Designing a minibinder against the copper chaperone PCu(A)C

The target is the copper chaperone PCu(A)C from Sphingomonas, possibly a single domain of it: MTMRCGIWCRLSALAAAALLAGCDGGSGQPRAEGAWVRLPAVAGRPAAAYVTLRGGREAVKLKTMQVPAARRVELHRSMSDGGMMSMTPIDRIDVPAGGTVSLEPGGMHAMLFDLDPALKAGGTTRMTLMFDRAPAIELEATLVAPGGAKPE

The starting design was an 89-residue minibinder: MKYILLYNVTEKKVENFAALEGVPEEAYKAFAIERAFFSLPEFVGKKFKIKEIEKPGLYLKIGYRAIRAWEIIDVENPENDYIVFILED

Structure prediction before any mutation:
């Protein structure tokens, strides 16, 4: 009779890791990650805010972003056609069930007006995302220098 | 070291200037467009003609070398005329 790797320790470790990886939303609600703000090069000009949205069990719409350190936040989308460029306000961002939607340079973004000038690159600021049919999400956005790239 | 500079052609002044940090060359155009729009929030909802300048070094003589540049002109108000430079010291 050979003791054939009936060693149960390996079994337990793999099962635990798999279960943890499957607990991504529990509630089936949307999630947000990778929030960051590029600070303005000149005080009084708008800052740019970005974030990645992950859909939950149901499709939702992001209706409002609030950044307490800014007086006003507006959502916009960049559009390009034949060497022509425009940036238009949008009043919502659709997040498909199970999908991923990113606000990123050259696409959708938030303009932050009158951002608190005491904010410094390397710090963070609070961002709140409000949806039509899901609980609000609050997260920290990483502040980057005016010439800085997206944080790692 | 590389930099990004927004120049107001009509008013003949530098609107902003910042060092680039970790921005890859493939992203220079997208970054230049973002810089212009966030310096000109009153242009939201307007159309711009965007054209890369073939010889950008002819535009600046301030101790920097212009390696890329784009002219950005409001289609409906051509006096809203800007150039965004990528510079190298």
């Amino acid at each position: 009779m050979t003791m054939r790797c009936g060693i149960w320790c390996r079994l337990s470790a793999l099962a635990a890791a798999a279960l943890l990886a499957g607990c991504d939303g529990g509630s089936g609600q949307p999630r947000a990650e990778g929030a960051w703000v590029r600070l303005p090069a000149v005080a009084g000009r708008p800052a740019a805010a970005y974030v990645t949205l992950r859909g939950g069990r149901e499709a939702v719409k992001l209706k409002t972003m609030q950044v307490p350190a800014a007086r006003r936040v507006e959502l916009h989308r960049s559009m390009s056609d034949g060497g022509m460029m425009s940036m238009t306000p949008i009043d919502r961002i659709d997040v498909p069930a199970g999908g991923t939607v990113s606000l990123e340079p050259g696409g959708m973004h938030a303009m932050l007006f009158d951002l608190d000038p005491a904010l410094k690159a390397g710090g963070t600021t609070r961002m709140t995302l409000m949806f039509d049919r899901a609980p609000a999400i609050e997260l920290e956005a990483t502040l980057v220098a005016p010439g800085g790239a997206k944080p790692e | 070291m590389k930099y990004i500079l927004l120049y107001n052609v009509t008013e003949k002044k530098v609107e902003n200037f910042a060092a680039l940090e970790g921005v890859p060359e493939e992203a220079y155009k997208a970054f230049a467009i973002e810089r212009a729009f966030f310096s000109l929030p009153e242009f939201v909802g307007k159309k711009f003609k965007i054209k890369e300048i073939e010889k950008p070094g002819l535009y600046l003589k301030i101790g920097y070398r212009a390696i890329r540049a784009w002219e950005i002109i409001d289609v409906e108000n051509p006096e809203n005329d800007y150039i965004v430079f990528i510079l190298e010291d």

Every structure and statement about binding here comes from computation, not from experiment.

The first variant carried S39T, in the binder's first helix, where the serine only grazed target R45. The predicted effect was positive. The backbone of T39 formed a hydrogen bond to R45, and binder N16 shifted its packing from target A41 to V42. Because the new bond used the backbone, the extra methyl group probably acted indirectly, by adjusting how this part of the helix sat. This variant became the running best.

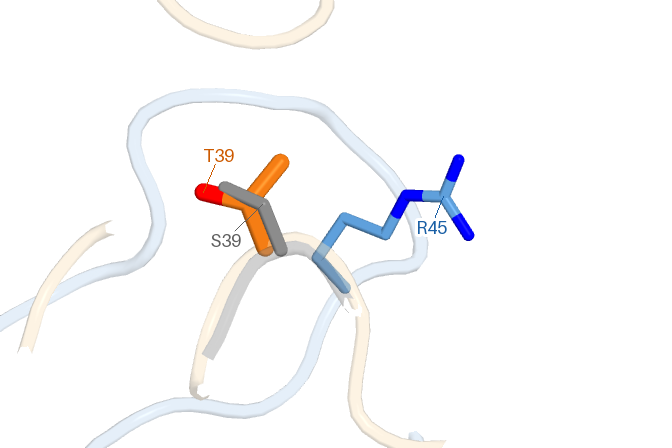
S39T beside target R45, with the old side chain in gray, the new one in orange and the target in blue. The close-ups each come from a single predicted structure, whose polar contacts are dashed; the text goes by what most predictions agree on, which may be fewer bonds.

V23I lengthened a binder loop residue that had made only faint contact with target G147. Predicted binding was improved, and the replacement was kept. I23 packed against target A149. The target's G147, G148 and A149 offer little besides backbone and one methyl group, so a slightly longer nonpolar side chain may have reached this flat surface more easily.

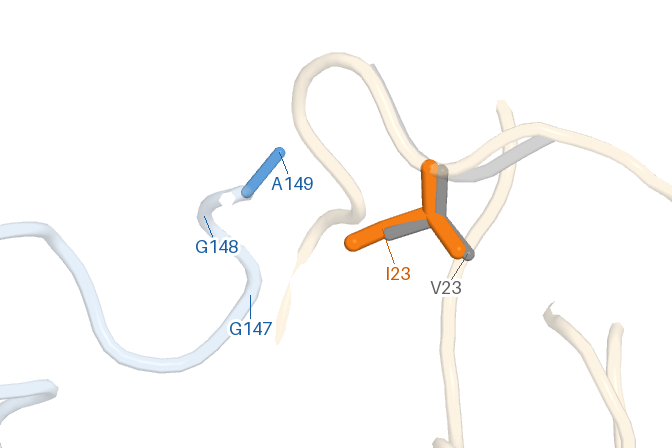
V23I with target G147, G148 and A149.

R35L replaced an arginine of the first helix that lay against target R38, bringing two positive charges together. The modelled interaction got stronger. L35 had no lasting contact with the target, so the likely benefit was relief of repulsion. Elsewhere, binder F37, F48 and I50 gained packing on target S86, M85 and G83, respectively, while binder E34 lost target P105 and binder V44 lost target M111. L35 was carried forward.

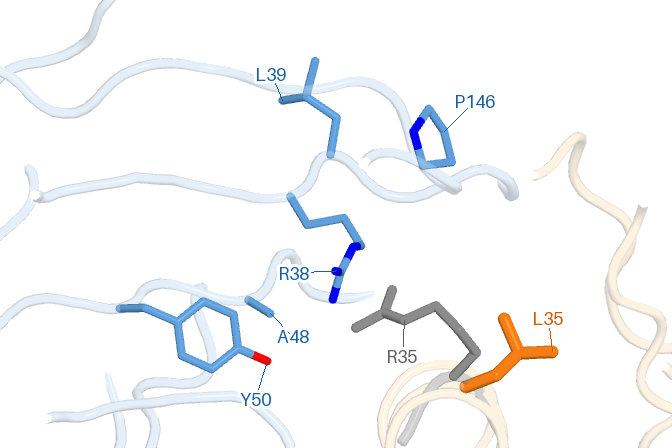
R35L with target R38, L39, A48, Y50 and P146.

The next variant combined F31L, I50L and A69G. In the first helix, F31 had rested on target R38 and G147. In the third strand, I50 had made a backbone hydrogen bond with target G83 and packed on G83 and M85, while A69, in the fourth strand, had no stable target contact. Together the replacements were predicted to be beneficial, and all three joined the running best. L31 retained R38, L50 retained the backbone bond and M85, and G69 stayed out of contact. New packing appeared between binder L20 and target G147, binder A30 and target P105, and binder E34 and target R38. The helix may have settled differently, but no single replacement could be credited.

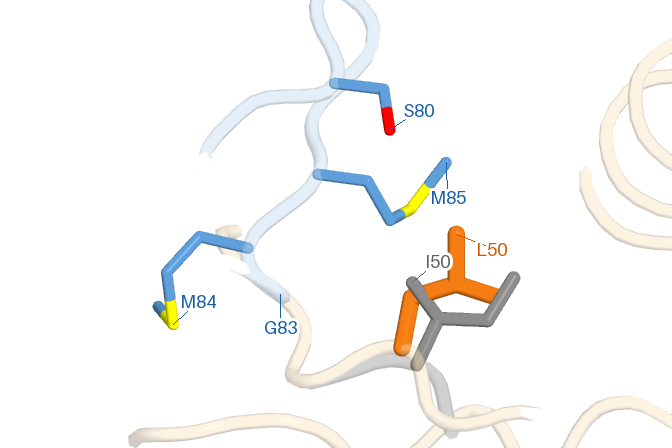
I50L with target S80, G83, M84 and M85.

A18V enlarged a residue in the binder's second strand that brushed target A41, P146 and G147. Predicted binding was essentially unchanged, so the running best stood. V18 packed on A41 and P146, and binder I23 and E34 picked up target G148 and P105. However, binder N16, L20 and A30 lost their packing on target V42, G147 and P105. The valine seems to have traded one set of contacts for another.

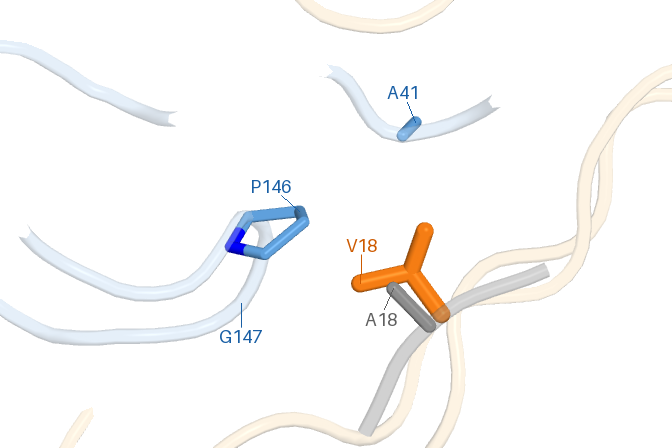
A18V with target A41, P146 and G147.

K47I exchanged a binder loop lysine, in light contact with target M85 and S86, for a branched nonpolar residue. It was predicted to be neutral and was not adopted. I47 only skimmed target M84, M85 and S86. Nearby methionines might seem to invite a hydrophobic partner, but this side chain apparently buried too little surface to matter.

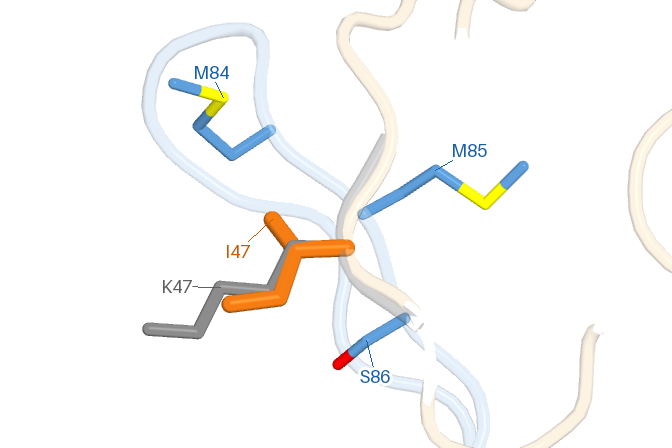
K47I with target M84, M85 and S86.

A19P put proline in the second strand, where alanine had just reached target G147. The modelled interaction stayed about as strong, and A19 was retained. P19 had the same marginal contact. Proline restricts the backbone and removes a hydrogen-bond donor, but this position evidently accommodated it.

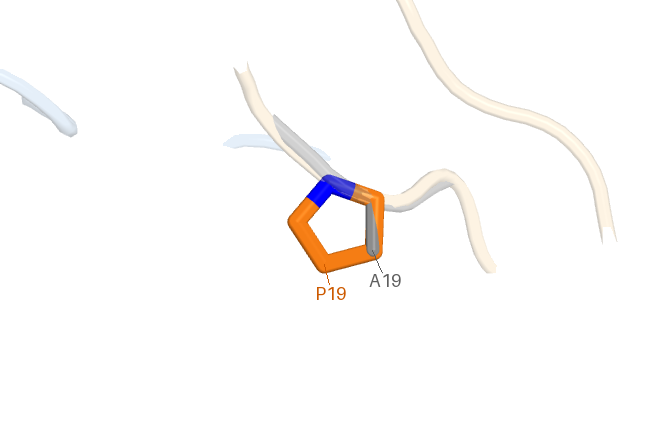
A19P, with no target residue near enough to be drawn.

D81H altered a residue of the binder's fifth strand that had no persistent target contact. The predicted effect was negligible, leaving the running best in place. H81 also stayed clear of the target, which probably explains the indifference to its charge. Binder A30 and L31 lost their packing on target P105 and R38, suggesting that those contacts were dispensable.

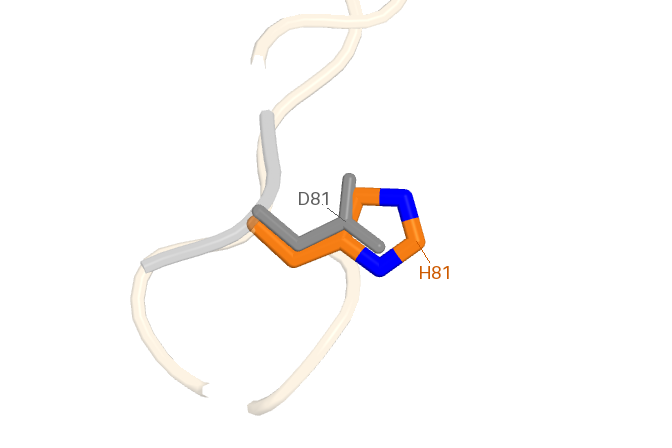
D81H, with no target residue within drawing range.

A19Q, K29R and L31F were tested together. Binder A19 had grazed target G147, K29 in the first helix had grazed target S80, and L31 had packed on target R38. Predicted binding was about the same, and none was kept. Q19 remained peripheral, R29 hydrogen-bonded to S80, and F31 covered both R38 and G147. Binder L20 and I23 lost G147, although I23 gained target G148. The phenylalanine may simply have taken over surface from its neighbours, and the added hydrogen bond brought no evident net gain in this combination.

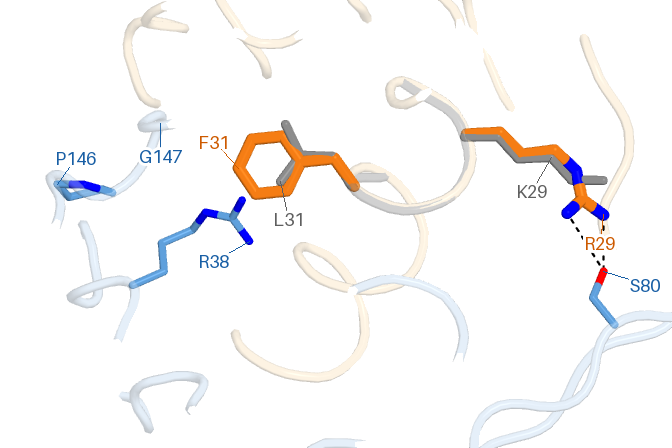
L31F and K29R with target R38, S80, P146 and G147.

F17W enlarged an aromatic residue in the second strand that had only slight contact with target A41. This replacement was predicted to be neutral and was set aside. W17 reached A41 no better, while binder A18 gained target P146 and binder L20 lost target G147. The larger ring presumably added its bulk away from the interface.

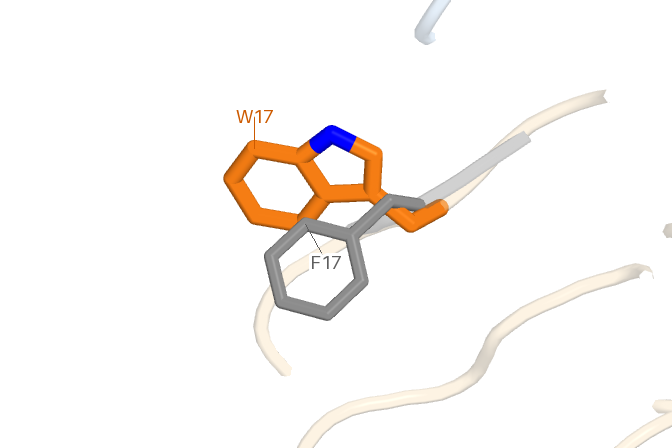
F17W, with no target residue close enough to appear.

L50S placed a small polar residue in the third strand, where leucine had bonded through its backbone to target G83 and packed on M85. Predicted binding was roughly unchanged, and L50 stayed. S50 preserved both interactions. Binder K29 gained packing on M85, whereas binder F37 and F48 lost it and binder L31 lost target R38. The tolerance suggests that this position contributed mainly through its backbone, which serine could supply as well as leucine.

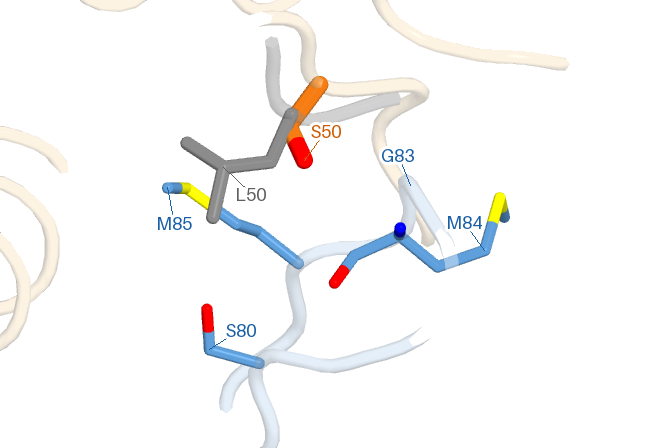
L50S with target S80, G83, M84 and M85.

F38Q replaced a phenylalanine of the first helix that packed on target P46, A47, A48, H109 and M111. The modelled interaction got weaker, and the variant was dropped. Q38 hydrogen-bonded to the backbone of target R38 and P46, but of the old packing it kept only A48. Binder P41 also lost target M111. The ring had filled a largely nonpolar patch, and the new hydrogen bonds probably could not make up for leaving so much of it uncovered.

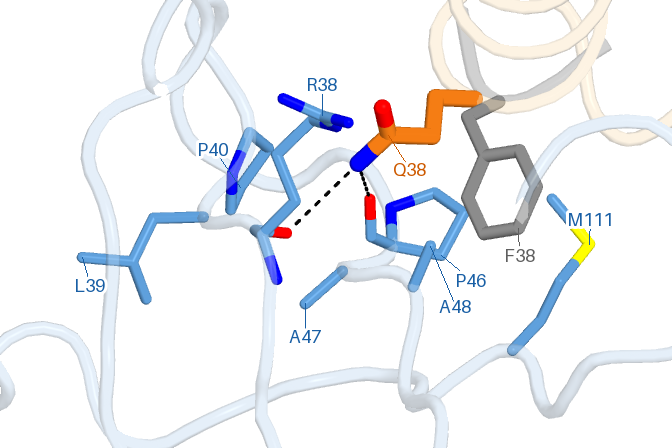
F38Q with target R38, L39, P40, P46, A47, A48 and M111.

Another variant combined G22P, F48L and L50I. The binder's loop residue G22 had lightly touched target A149. In the third strand, F48 and L50 had made backbone hydrogen bonds with target M85 and G83, respectively, and both had packed on M85. The predicted effect was strongly negative, so the running best was retained. P22, L48 and I50 kept those same contacts. Binder E21, however, lost its backbone-to-backbone bond with target A149, though it gained another hydrogen bond to that backbone and packing on target G148. Binder I23 and L31 lost target G147 and R38. Proline may have distorted the loop, and isoleucine had already been tolerated at position 50, but the contacts did not establish which replacement was responsible.

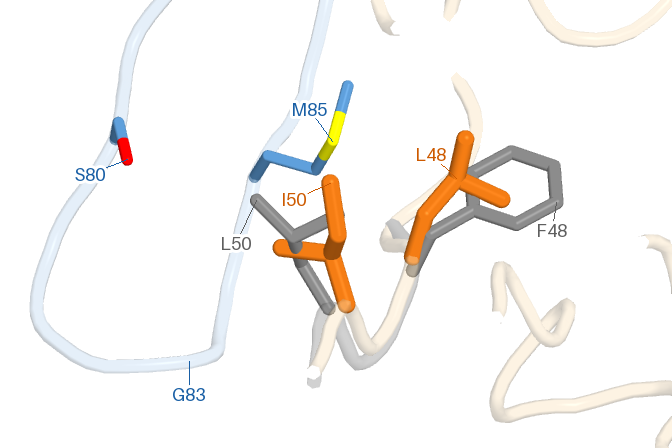
F48L and L50I with target S80, G83 and M85.

E21D, F38E and L50D placed acidic residues at three binder sites. E21 had paired its backbone with target G147 and A149, F38 had filled the patch around target P46 and M111, and L50 had bonded to target G83 and packed on M85. Predicted binding was greatly reduced, and all three were discarded. D21 and D50 preserved their backbone bonds, and D50 added a hydrogen bond to the backbone of target M84. E38 formed a salt bridge with target R38 but gave up all the ring's packing. Among other shifts, binder E34 gained contacts with target P105 and G106 but stopped packing on R38, and binder F37 lost M85. Given F38Q, losing the ring probably contributed, although the aspartates may have added to the cost.

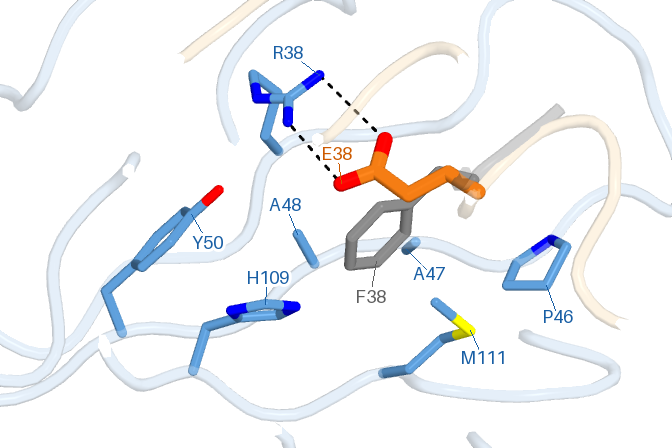
F38E with target R38, P46, A47, A48, Y50, H109 and M111.

L20K introduced a positive charge at a binder loop position where leucine had packed on target G147. It was predicted to be highly deleterious and was rejected. No reliable bound arrangement emerged, so the lysine's contacts could not be described. Other variants had lost the contact between L20 and G147 without a predicted penalty, so that loss alone was an unlikely cause. Repulsion from nearby target R38, or disturbed packing within the binder, could have been responsible.

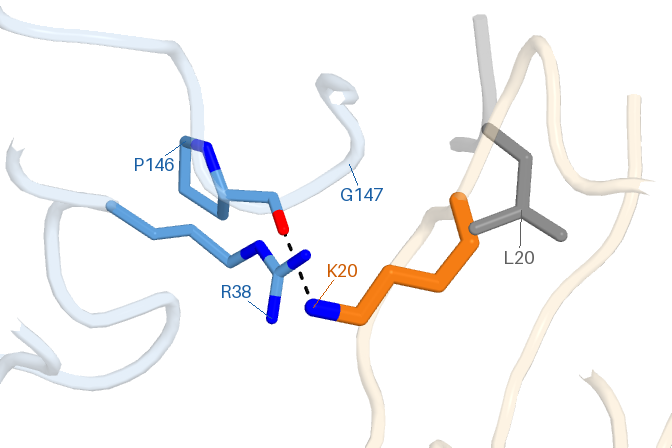
L20K with target R38, P146 and G147.

E34N shortened and neutralized a glutamate of the first helix that packed on target R38, formed a salt bridge with it and hydrogen-bonded to target Y50. The modelled interaction became much weaker, and E34 was kept. N34 still bonded to Y50 but lost both interactions with R38, while binder A30 and L31 lost target P105 and R38. Since those last two contacts had disappeared elsewhere without a predicted cost, the missing salt bridge was the likeliest explanation.

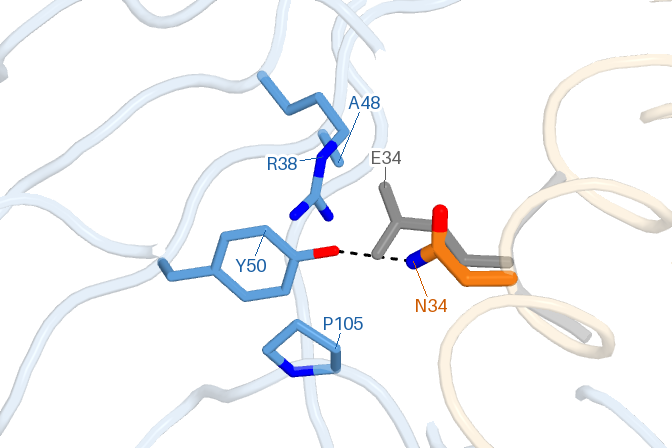
E34N with target R38, A48, Y50 and P105.

A19P and K47I were then combined with A36L. Binder A19 had brushed target G147, K47 had brushed target M85 and S86, and A36, in the first helix, had no regular target contact. The set was predicted to be neutral, and the running best did not change. P19 grazed target P146 and G147, L36 grazed M85, and I47 grazed M84, M85 and S86. Binder A18 gained target P146, while binder A30 lost target P105 and binder L31 and E34 stopped packing on target R38. The salt bridge from E34 survived, supporting the idea that it mattered more than that packing.

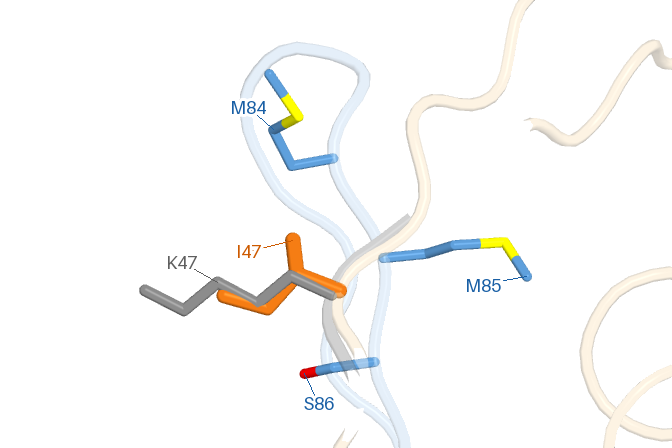
K47I with target M84, M85 and S86.

The best design overall carried V23I, F31L, R35L, S39T, I50L and A69G. Its interface was modelled with confidence, and its predicted binding was greatly improved over the start.

Its sequence was: MKYILLYNVTEKKVENFAALEGIPEEAYKALAIELAFFTLPEFVGKKFKLKEIEKPGLYLKIGYRAIRGWEIIDVENPENDYIVFILED

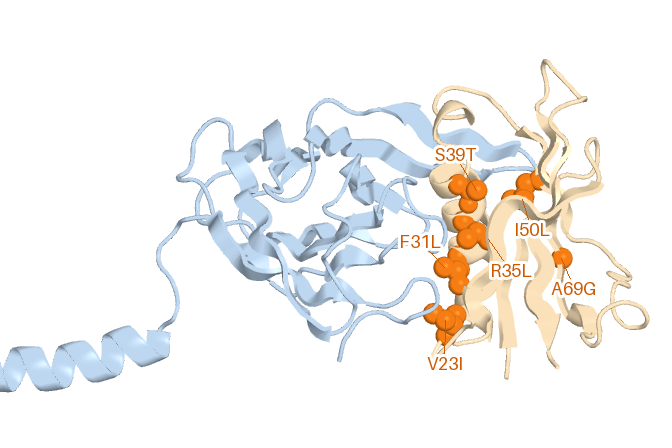
The whole final complex, with the target in pale blue, the binder in pale orange and the side chains that differ from the start as orange spheres.

The predictions favored two anchors on the binder's first helix. One was glutamate at position 34, long enough and suitably charged to pair with target R38 while bonding to target Y50. The other was phenylalanine at position 38, covering target P46, A47, A48, H109 and M111. Alongside them, the models preferred threonine to serine at position 39 and uncharged leucine to arginine at position 35.

Backbone pairing held the flanks of the modelled interface. Binder G45, F48 and L50 bonded to target M87, M85 and G83, with nonpolar binder residues such as I33, F37 and F48 around M85, and position 50 also accepted serine. On the other flank, binder E21 bonded to target G147 and A149, supported by nonpolar L20 and I23.

The predictions argued against positive charge at binder positions 20 and 35, a short neutral residue at 34, and a polar or charged residue at 38. They also disfavored the combination of G22P, F48L and L50I. The replacements tried at peripheral binder positions 17, 18, 19, 47 and 81 offered no predicted advantage, even when they added contacts.